# Substitutions in a minibinder against ribonuclease VapC

The target was ribonuclease VapC from Hyphomicrobiales, possibly a single domain of the protein. Its site was a largely hydrophobic helical surface, bordered by a proline-rich loop and several charged side chains.

Target sequence: MIVLDTDVLSELMKPPALVSGAVVSWFARVRPEAAFTTTITVAEIRSGLAFMPDGRRKEEKTAMFERVLAAAFGPRILPFDLAAAASYASIVAARRREGLGGKPLDHLIAAIAQAAGMMVATRNLRDFSGCGVAVVDPWTD

Starting minibinder, 78 residues: RRERRRRERQVRKLLRYARQHYDDGEFDGFDDVDFDDLIDMAGNILAIWMAQQLPDDATDEEIKAKARKFLEFLAELQ

Modelled complex:
């Protein structure tokens, strides 16, 4: 069971001519029922779409994203719930004790994955190290 | 390493055959949408999972048939 971070999911949503072959090959080895995302990633992608200029292209990309999200992930979109909130507190405290910073949204994703007992697929290994989750980099794995 | 390249090639062939079916006008569920726009956001994830159903030694005919099913699935999402 593996959680795709925002960079991984965004890469997979690129035009086929632009998507990394390494990421394609890696994702082709993940069974559909094992692939998860989070409401944090959904929020980031929706935010990016909301910043597009109003018009037909924005409407079409937004509608397609929502259809793909439902069809591809459906019940495998993990929320930031109370268990994840407890995991988040532990992650932030541990990183503070180590003098480590980081990106809050990445730590929210790590917290969701840790609470669910899942790995994280990410290219930002540094931001997820020490968060108590196993990580894999689809670009190099 | 050969397995990685084989799967990537199968996905590329599936998408190439899907474009051919689409350009040949075999599907009515896409209201004048350009194929590149159709598979933007949607295509790689769903195409990759469709390709996972192919055997490692899938023939071009098997990949072409899977590409039809891929387009049929996309039409149902409309």
């Amino acid at each position: 069971m593996i959680v795709l971070d925002t960079d991984v999911l965004s890469e997979l949503m690129k035009p086929p001519a632009l998507v990394s072959g390494a990421v394609v090959s890696w994702f082709a080895r993940v069974r559909p029922e094992a692939a998860f995302t989070t409401t944090i990633t959904v929020a980031e992608i929706r935010s990016g779409l909301a910043f597009m200029p109003d018009g037909r292209r924005k409407e079409e990309k937004t509608a397609m994203f929502e259809r793909v999200l439902a069809a591809a992930f459906g019940p495998r979109i993990l929320p930031f719930d109370l268990a994840a909130a407890a995991s988040y507190a532990s992650i932030v405290a541990a990183r503070r004790r180590e003098g480590l910073g980081g990106k809050p949204l990445d730590h929210l994703i790590a917290a969701i994955a840790q609470a669910a007992g899942m790995m994280v697929a990410t290219r930002n290994l540094r931001d997820f190290s020490g968060c108590g989750v196993a990580v894999v980099d689809p670009w190099t794995d | 390493r050969r397995e990685r390249r084989r799967r990537e090639r199968q996905v590329r062939k599936l998408l190439r055959y899907a474009r051919q079916h689409y350009d040949d006008g075999e599907f009515d569920g896409f209201d004048d949408v350009d194929f590149d726009d159709l598979i933007d956001m949607a295509g790689n994830i769903l195409a990759i999972w469709m390709a996972q159903q192919l055997p490692d030694d899938a023939t071009d005919e098997e990949i072409k048939a899977k590409a039809r099913k891929f387009l049929e699935f996309l039409a149902e999402l409309q």

All structures and effects on binding described here were predicted computationally, and none was measured. Each variant was built on the parent sequence, the best design up to that point, and was discarded unless it improved on it.

## R4Y/D37G/I45V/L77V

R4Y/D37G/I45V/L77V was predicted to be a strongly affinity-reducing change, leaving no reliable binding pose. In the parent, binder Ile45 on helix 3 lay against target Leu12, Met13 and Phe27, while binder Arg4 and Leu77 touched target Ser25 and Ala71, respectively. Shorter side chains at positions 45 and 77 may have loosened this packing, outweighing any relief from removing binder Asp37 near target Glu60.

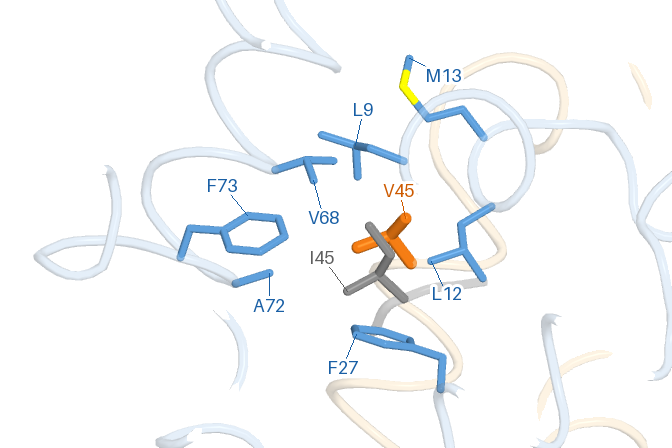
I45V near target Leu12, Met13 and Phe27, with the old side chain gray, the new one orange and target residues blue. These views use one predicted model apiece and draw its polar contacts as dashes; the text follows the consensus of the predictions, so the two can differ.

## I39K/I48Q

The I39K/I48Q form was predicted to perform far worse than the parent sequence. Binder Ile39 had rested on target Pro16, and binder Ile48 on target Val24, Phe27 and Ala28. The variant could not be placed with confidence, plausibly because polar side chains suited neither nonpolar patch.

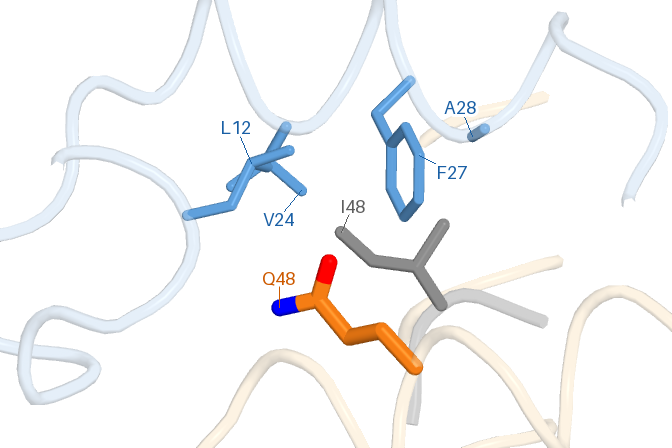
I48Q beside target Leu12, Val24, Phe27 and Ala28.

## E8D/I48F

With E8D/I48F introduced, computed affinity fell sharply and the binding mode became uncertain. Phenylalanine kept binder position 48 hydrophobic, but its ring may have fitted poorly against target Val24, Phe27 and Ala28. Shortening binder Glu8, which had touched target Gly21, could also have contributed.

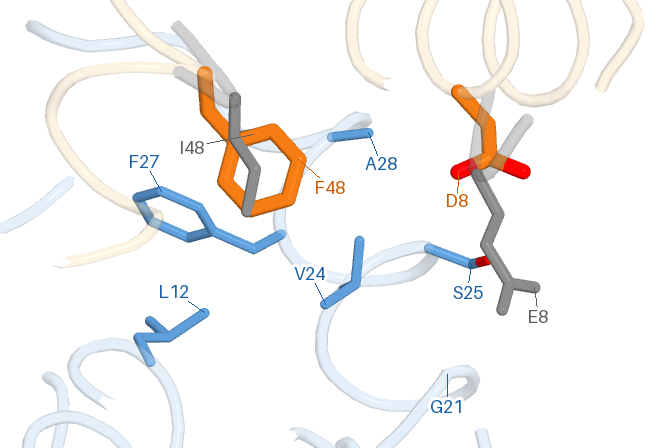
I48F and E8D with target Gly21, Val24, Phe27 and Ala28.

## N44S/E76K

Judged against the parent sequence, N44S/E76K conferred improved predicted binding and was carried forward. Binder Asn44 had hydrogen-bonded through its side chain to the backbone of target Leu12 and Lys14. Ser44 bonded to both through its own backbone and kept a side-chain bond to Lys14. Binder Ile45 gained a backbone bond to target Leu12, although binder Met41 lost one to target Met13.

The smaller serine probably let the start of helix 3 sit closer to the target. Binder position 76 made no lasting contact before or after.

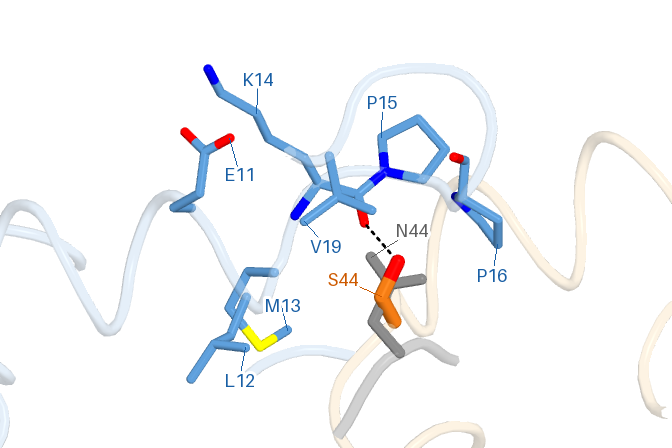
N44S among target Leu12, Met13, Lys14 and Val19.

## W49Y/Q52E

In the modelled complex, W49Y/Q52E greatly reduced affinity. Binder Tyr49 retained most of the tryptophan's packing and exchanged a hydrogen bond to the target backbone at Val30 for one at Ala72. Binder Glu52 lost the glutamine's bonds to the backbone of target Ala28 and Val30. That was a likely cost, since a carboxylate cannot donate hydrogen bonds to carbonyls as an amide can.

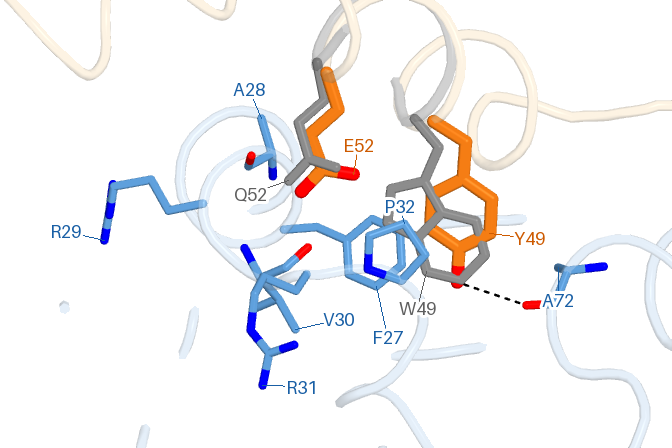
W49Y and Q52E near target Ala28, Val30, Pro32 and Ala72.

## R7F/E8S

The R7F/E8S form performed worse than the parent in the prediction. Binder Arg7 had lain on target Ala28, whereas Phe7 met target Pro16, Val19 and Val24. Binder Ser8 lost the glutamate's contact with target Gly21, and binder Arg4 left target Ser25. This suggested that helix 1 had shifted, gaining new packing at the expense of established contacts.

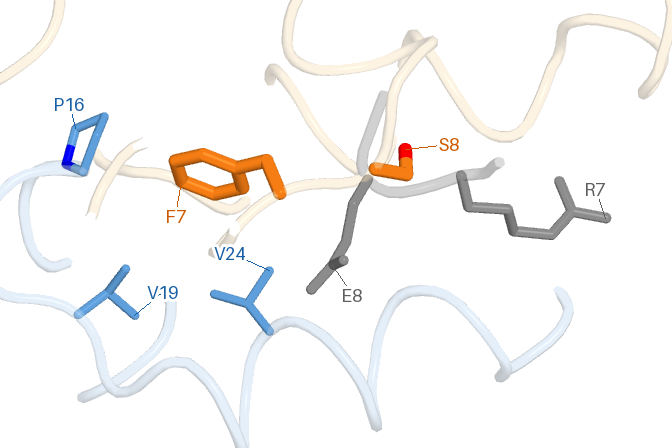
R7F and E8S with target Pro16, Val19 and Val24, the old binder superimposed on the new pose.

## L46I/L77M

With L46I/L77M introduced, predicted affinity fell. Binder Leu46 had spanned target Val68 and Ala72, but Ile46 reached only Val68, and binder Trp49 lost contact with target Phe27, Val30 and Ala35. Binder Met77 preserved the leucine's interactions with target Arg67, so the altered branching at position 46 seemed the likelier cause.

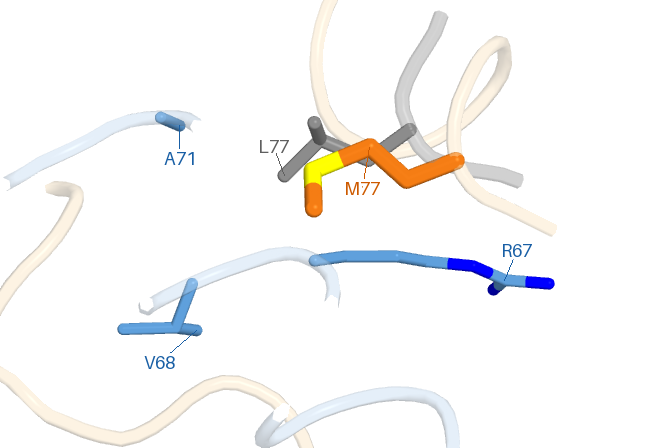
L77M beside target Arg67, Val68 and Ala71.

## L38Y/G43D

Relative to the parent, L38Y/G43D conferred greatly diminished predicted binding, and no dependable complex emerged. Binder Leu38 had only grazed target Met64, and binder Gly43, in the loop before helix 3, had lightly brushed target Leu12 through Pro15. Aspartate may have crowded that stretch or strained a turn suited to glycine, although the tyrosine's effect could not be separated.

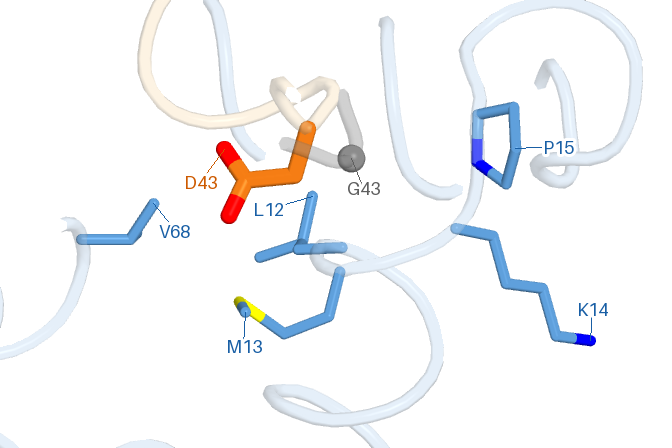
G43D next to target Leu12, Met13, Lys14 and Pro15.

## R4Q/I45W

R4Q/I45W was computed to be an affinity-reducing change. Binder Trp45 reached further than isoleucine, adding target Leu9, Phe65 and Leu69, among others. However, binder positions 45 and 49 both lost target Phe27, and binder Leu46 lost target Ala72, so the indole may have displaced its neighbours. Binder Gln4 also lacked the arginine's hydrogen bonds to target Ser25 and Asp141.

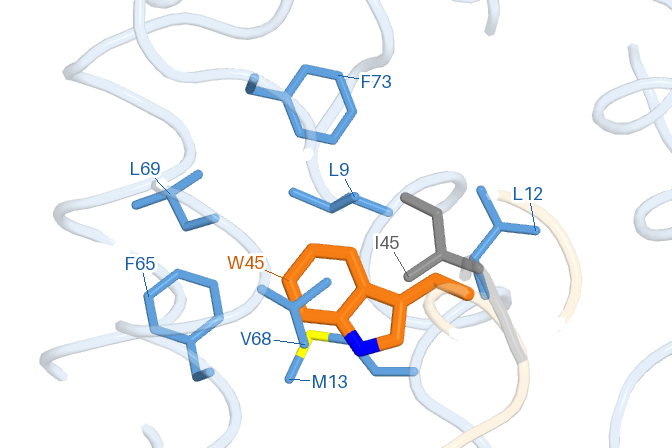
I45W among target Leu9, Leu12, Phe65, Leu69 and Phe73.

## L15F/I45K/L46I/L77F

The L15F/I45K/L46I/L77F form was predicted to bind far more weakly than the parent and had no well-defined pose. Binder Ile45 had been surrounded by target Leu12, Phe27, Ala72 and Phe73, where burying a lysine's charge was probably costly. The other substitutions could have disturbed packing against target Pro16, Val68 and Arg67.

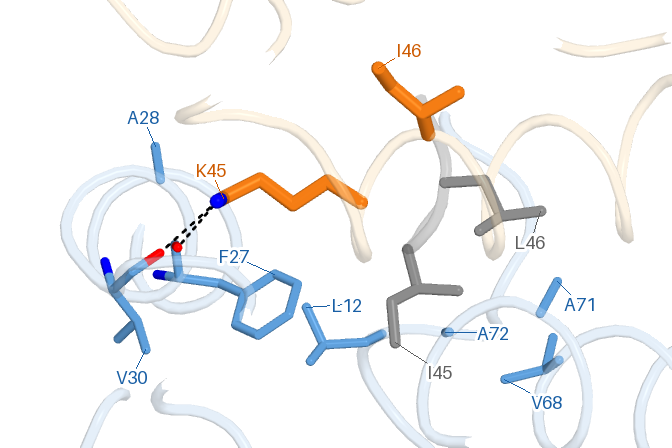
I45K and L46I with target Leu12, Phe27, Val68 and Ala72.

## I45V/L46W

With I45V/L46W in place, modelled affinity dropped steeply. Binder Val45 still held target Leu12 but no longer reached Phe27, Ala72 or Phe73. Binder Trp46 traded target Val68 for Ala71, and binder Leu77 lost its backbone bond to target Arg67. The pair seemed to underfill the hydrophobic pocket while adding awkward bulk beside it.

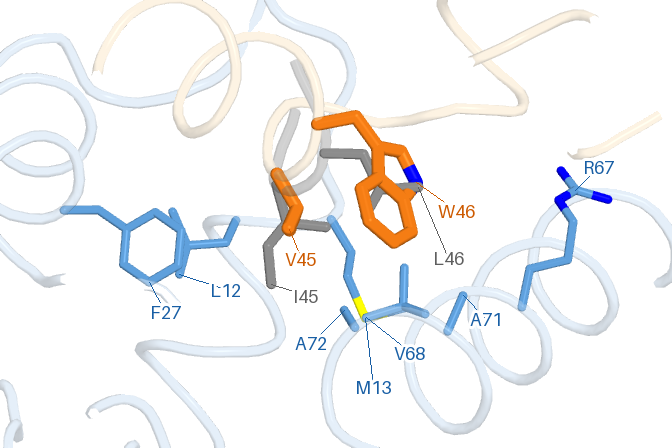
I45V and L46W near target Leu12, Phe27, Ala71 and Ala72.

## I39L/W49Q

Compared with the parent, I39L/W49Q conferred improved predicted binding and became the new parent sequence. Binder Leu39 kept the isoleucine's contact with target Pro16. Binder Gln49 gave up the tryptophan's contacts with target Val30, Pro32 and Ala35, but stayed against Phe27 and Ala72 and hydrogen-bonded to the Ala72 backbone.

Binder Gln52 gained a bond to the target Phe27 backbone and contact with Pro32, perhaps because its smaller neighbour left room. Binder Tyr49 had also bonded to target Ala72, so that bond alone did not ensure a gain.

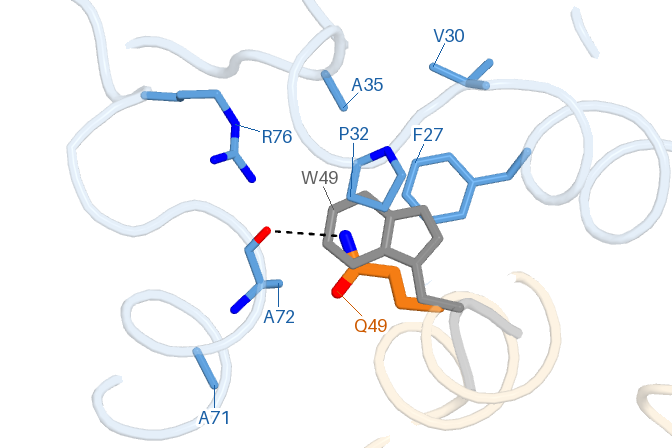
W49Q beside target Phe27, Val30, Pro32 and Ala72.

## E8D/L39V/L46Y/Q52V

For the modelled complex, E8D/L39V/L46Y/Q52V was an affinity-reducing change. Binder Val52 still touched target Ala28 and Pro32 but could not replace the glutamine's hydrogen bonds. Binder Tyr46 lost target Val68 and Ala72, and the salt bridge from binder Asp40 to target Lys61 disappeared. These losses apparently outweighed a new bond from binder Asp8 to target Ser25. Binder Val39 remained on target Pro16.

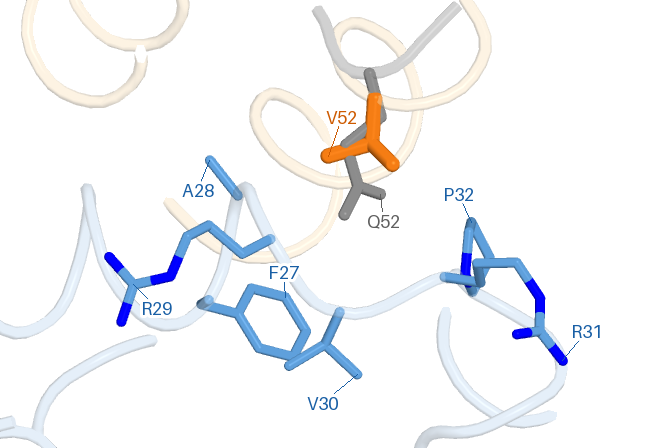
Q52V with target Phe27, Ala28, Val30 and Pro32.

## R4E/G43D

The R4E/G43D form fared far worse than the parent in the prediction, which gave no trustworthy pose. Replacing binder Arg4 with glutamate might have been expected to ease repulsion from target Arg29. Any such benefit was hidden, and the recurrence of G43D pointed toward the binder's loop as the problem.

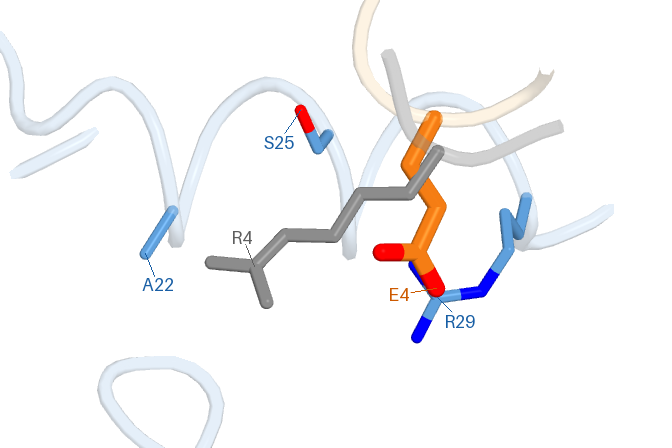
R4E near target Ala22, Ser25 and Arg29.

## R12F/D31G

With R12F/D31G introduced, predicted affinity rose, and both substitutions were kept. Binder Arg12 had made no persistent contact, whereas Phe12 reached from helix 1 to target Pro16 and Val24. Covering this nonpolar patch may have helped. Binder loop position 31 had no stable target contact in either form, but an indirect contribution remained possible.

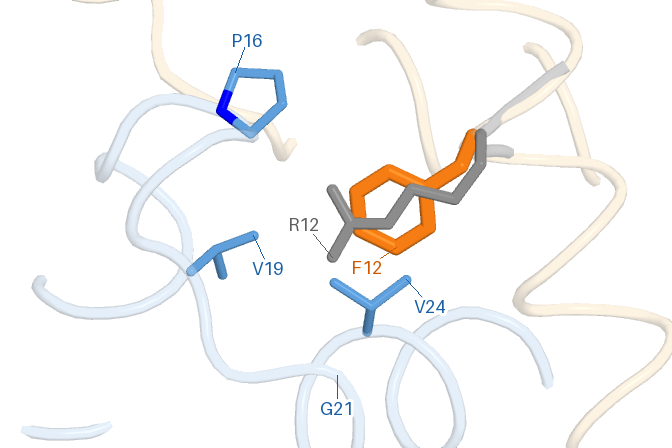
R12F beside target Pro16, Val19, Gly21 and Val24.

## S44N/Q52N

Judged against the parent sequence, S44N/Q52N conferred much weaker computed binding. Restoring binder Asn44 removed the backbone-to-backbone bonds from binder positions 44 and 45 and returned binder Met41 to target Met13, reversing the earlier rearrangement. Binder Asn52 touched only target Pro32. Although still an amide, it was presumably too short to bond to the backbone of target Phe27, Ala28 and Val30.

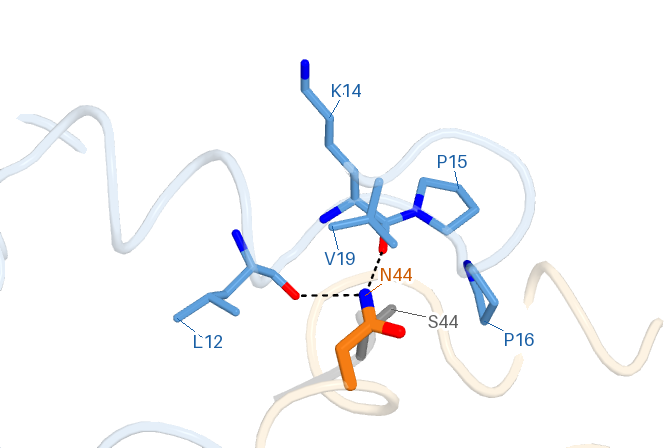
S44N with target Leu12, Lys14 and Val19.

## D40V/Q52L

D40V/Q52L was predicted to be a severely affinity-reducing change, with no convincing placement of the binder. In the parent, binder Asp40 formed salt bridges with target Arg57 and Lys61, and binder Gln52 bonded to the target backbone. Neither hydrophobic replacement could supply those polar interactions, which probably explained the loss.

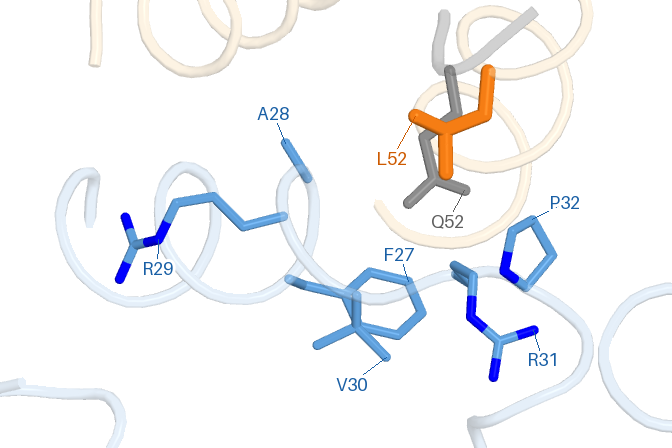
Q52L near target Phe27, Ala28, Val30 and Pro32.

## F12R/F27V/D34S/A51L

The F12R/F27V/D34S/A51L form was predicted to perform better than the parent and was adopted. The restored binder Arg12 hydrogen-bonded to the backbone of target Pro16, replacing the phenylalanine's packing on target Pro16 and Val24. Binder positions 27 and 34, in a loop, and 51, on helix 3, made no sustained target contact before or after. The contacts did not clearly explain the gain, since variants changing position 12 in opposite directions had both improved.

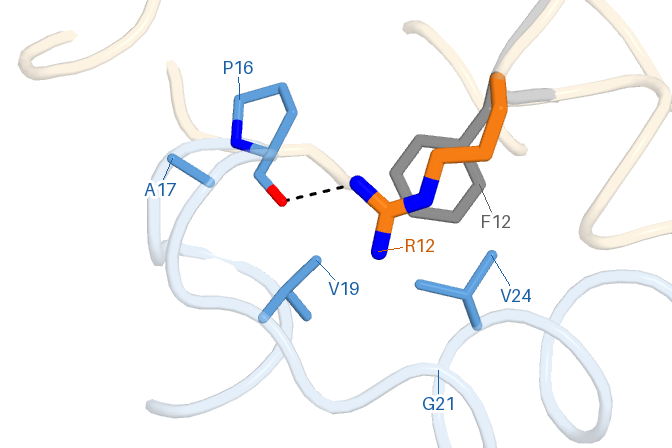
F12R beside target Pro16, Ala17, Val19 and Val24.

## V11A/G43D

With V11A/G43D introduced, predicted affinity fell sharply and the binder's position became uncertain. Binder Val11, on helix 1, had rested against target Val24, which alanine may have been too short to reach. Binder Gly43 had again lain just alongside target Leu12 through Pro15. Every variant carrying G43D lacked a reliable pose whatever its partner substitution, which suggested that this turn had no room for aspartate.

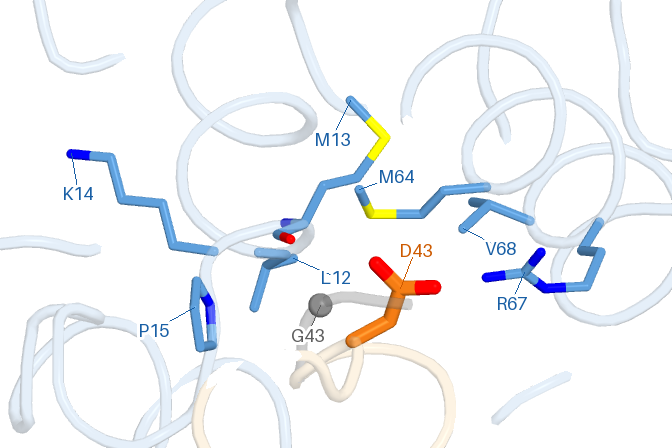
G43D near target Leu12, Met13, Lys14, Pro15 and Val68.

## The resulting design

The F12R/F27V/D34S/A51L variant was the best overall, with a confidently modelled interface and far better predicted binding than the starting design. Its net substitutions from the start were F27V/D31G/D34S/I39L/N44S/W49Q/A51L/E76K.

Final sequence: RRERRRRERQVRKLLRYARQHYDDGEVDGFGDVSFDDLLDMAGSILAIQMLQQLPDDATDEEIKAKARKFLEFLAKLQ

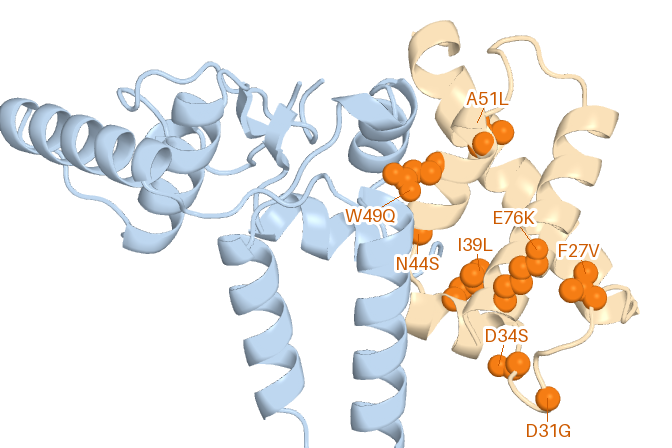
The whole final complex, with the target pale blue, the binder pale orange and side chains that differ from the start as orange spheres.

## What the predictions favored

Binder helix 3 carried the core of the interface. The predictions favored medium-sized aliphatic side chains there: Ile45 against target Leu12, Phe27, Ala72 and Phe73, Leu46 across target Val68, Ala71 and Ala72, and Ile48 on target Val24, Phe27 and Ala28. Around them, they favored polar residues able to hydrogen-bond to the target backbone, namely a small serine at binder position 44 and glutamines at 49 and 52.

At the edges, the best design kept binder Asp40 paired with target Arg57 and Lys61, binder Leu15 and Leu39 on target Pro16, and binder Val11 on target Val24.

The predictions disfavored variants with aspartate in place of binder Gly43, a smaller or charged residue at 45, a polar one at 48, or aromatic bulk at 45, 46 or 48. The same held for an acidic, nonpolar or shorter side chain at 52. Because substitutions were always made in combination, each of these single-position preferences remained an inference.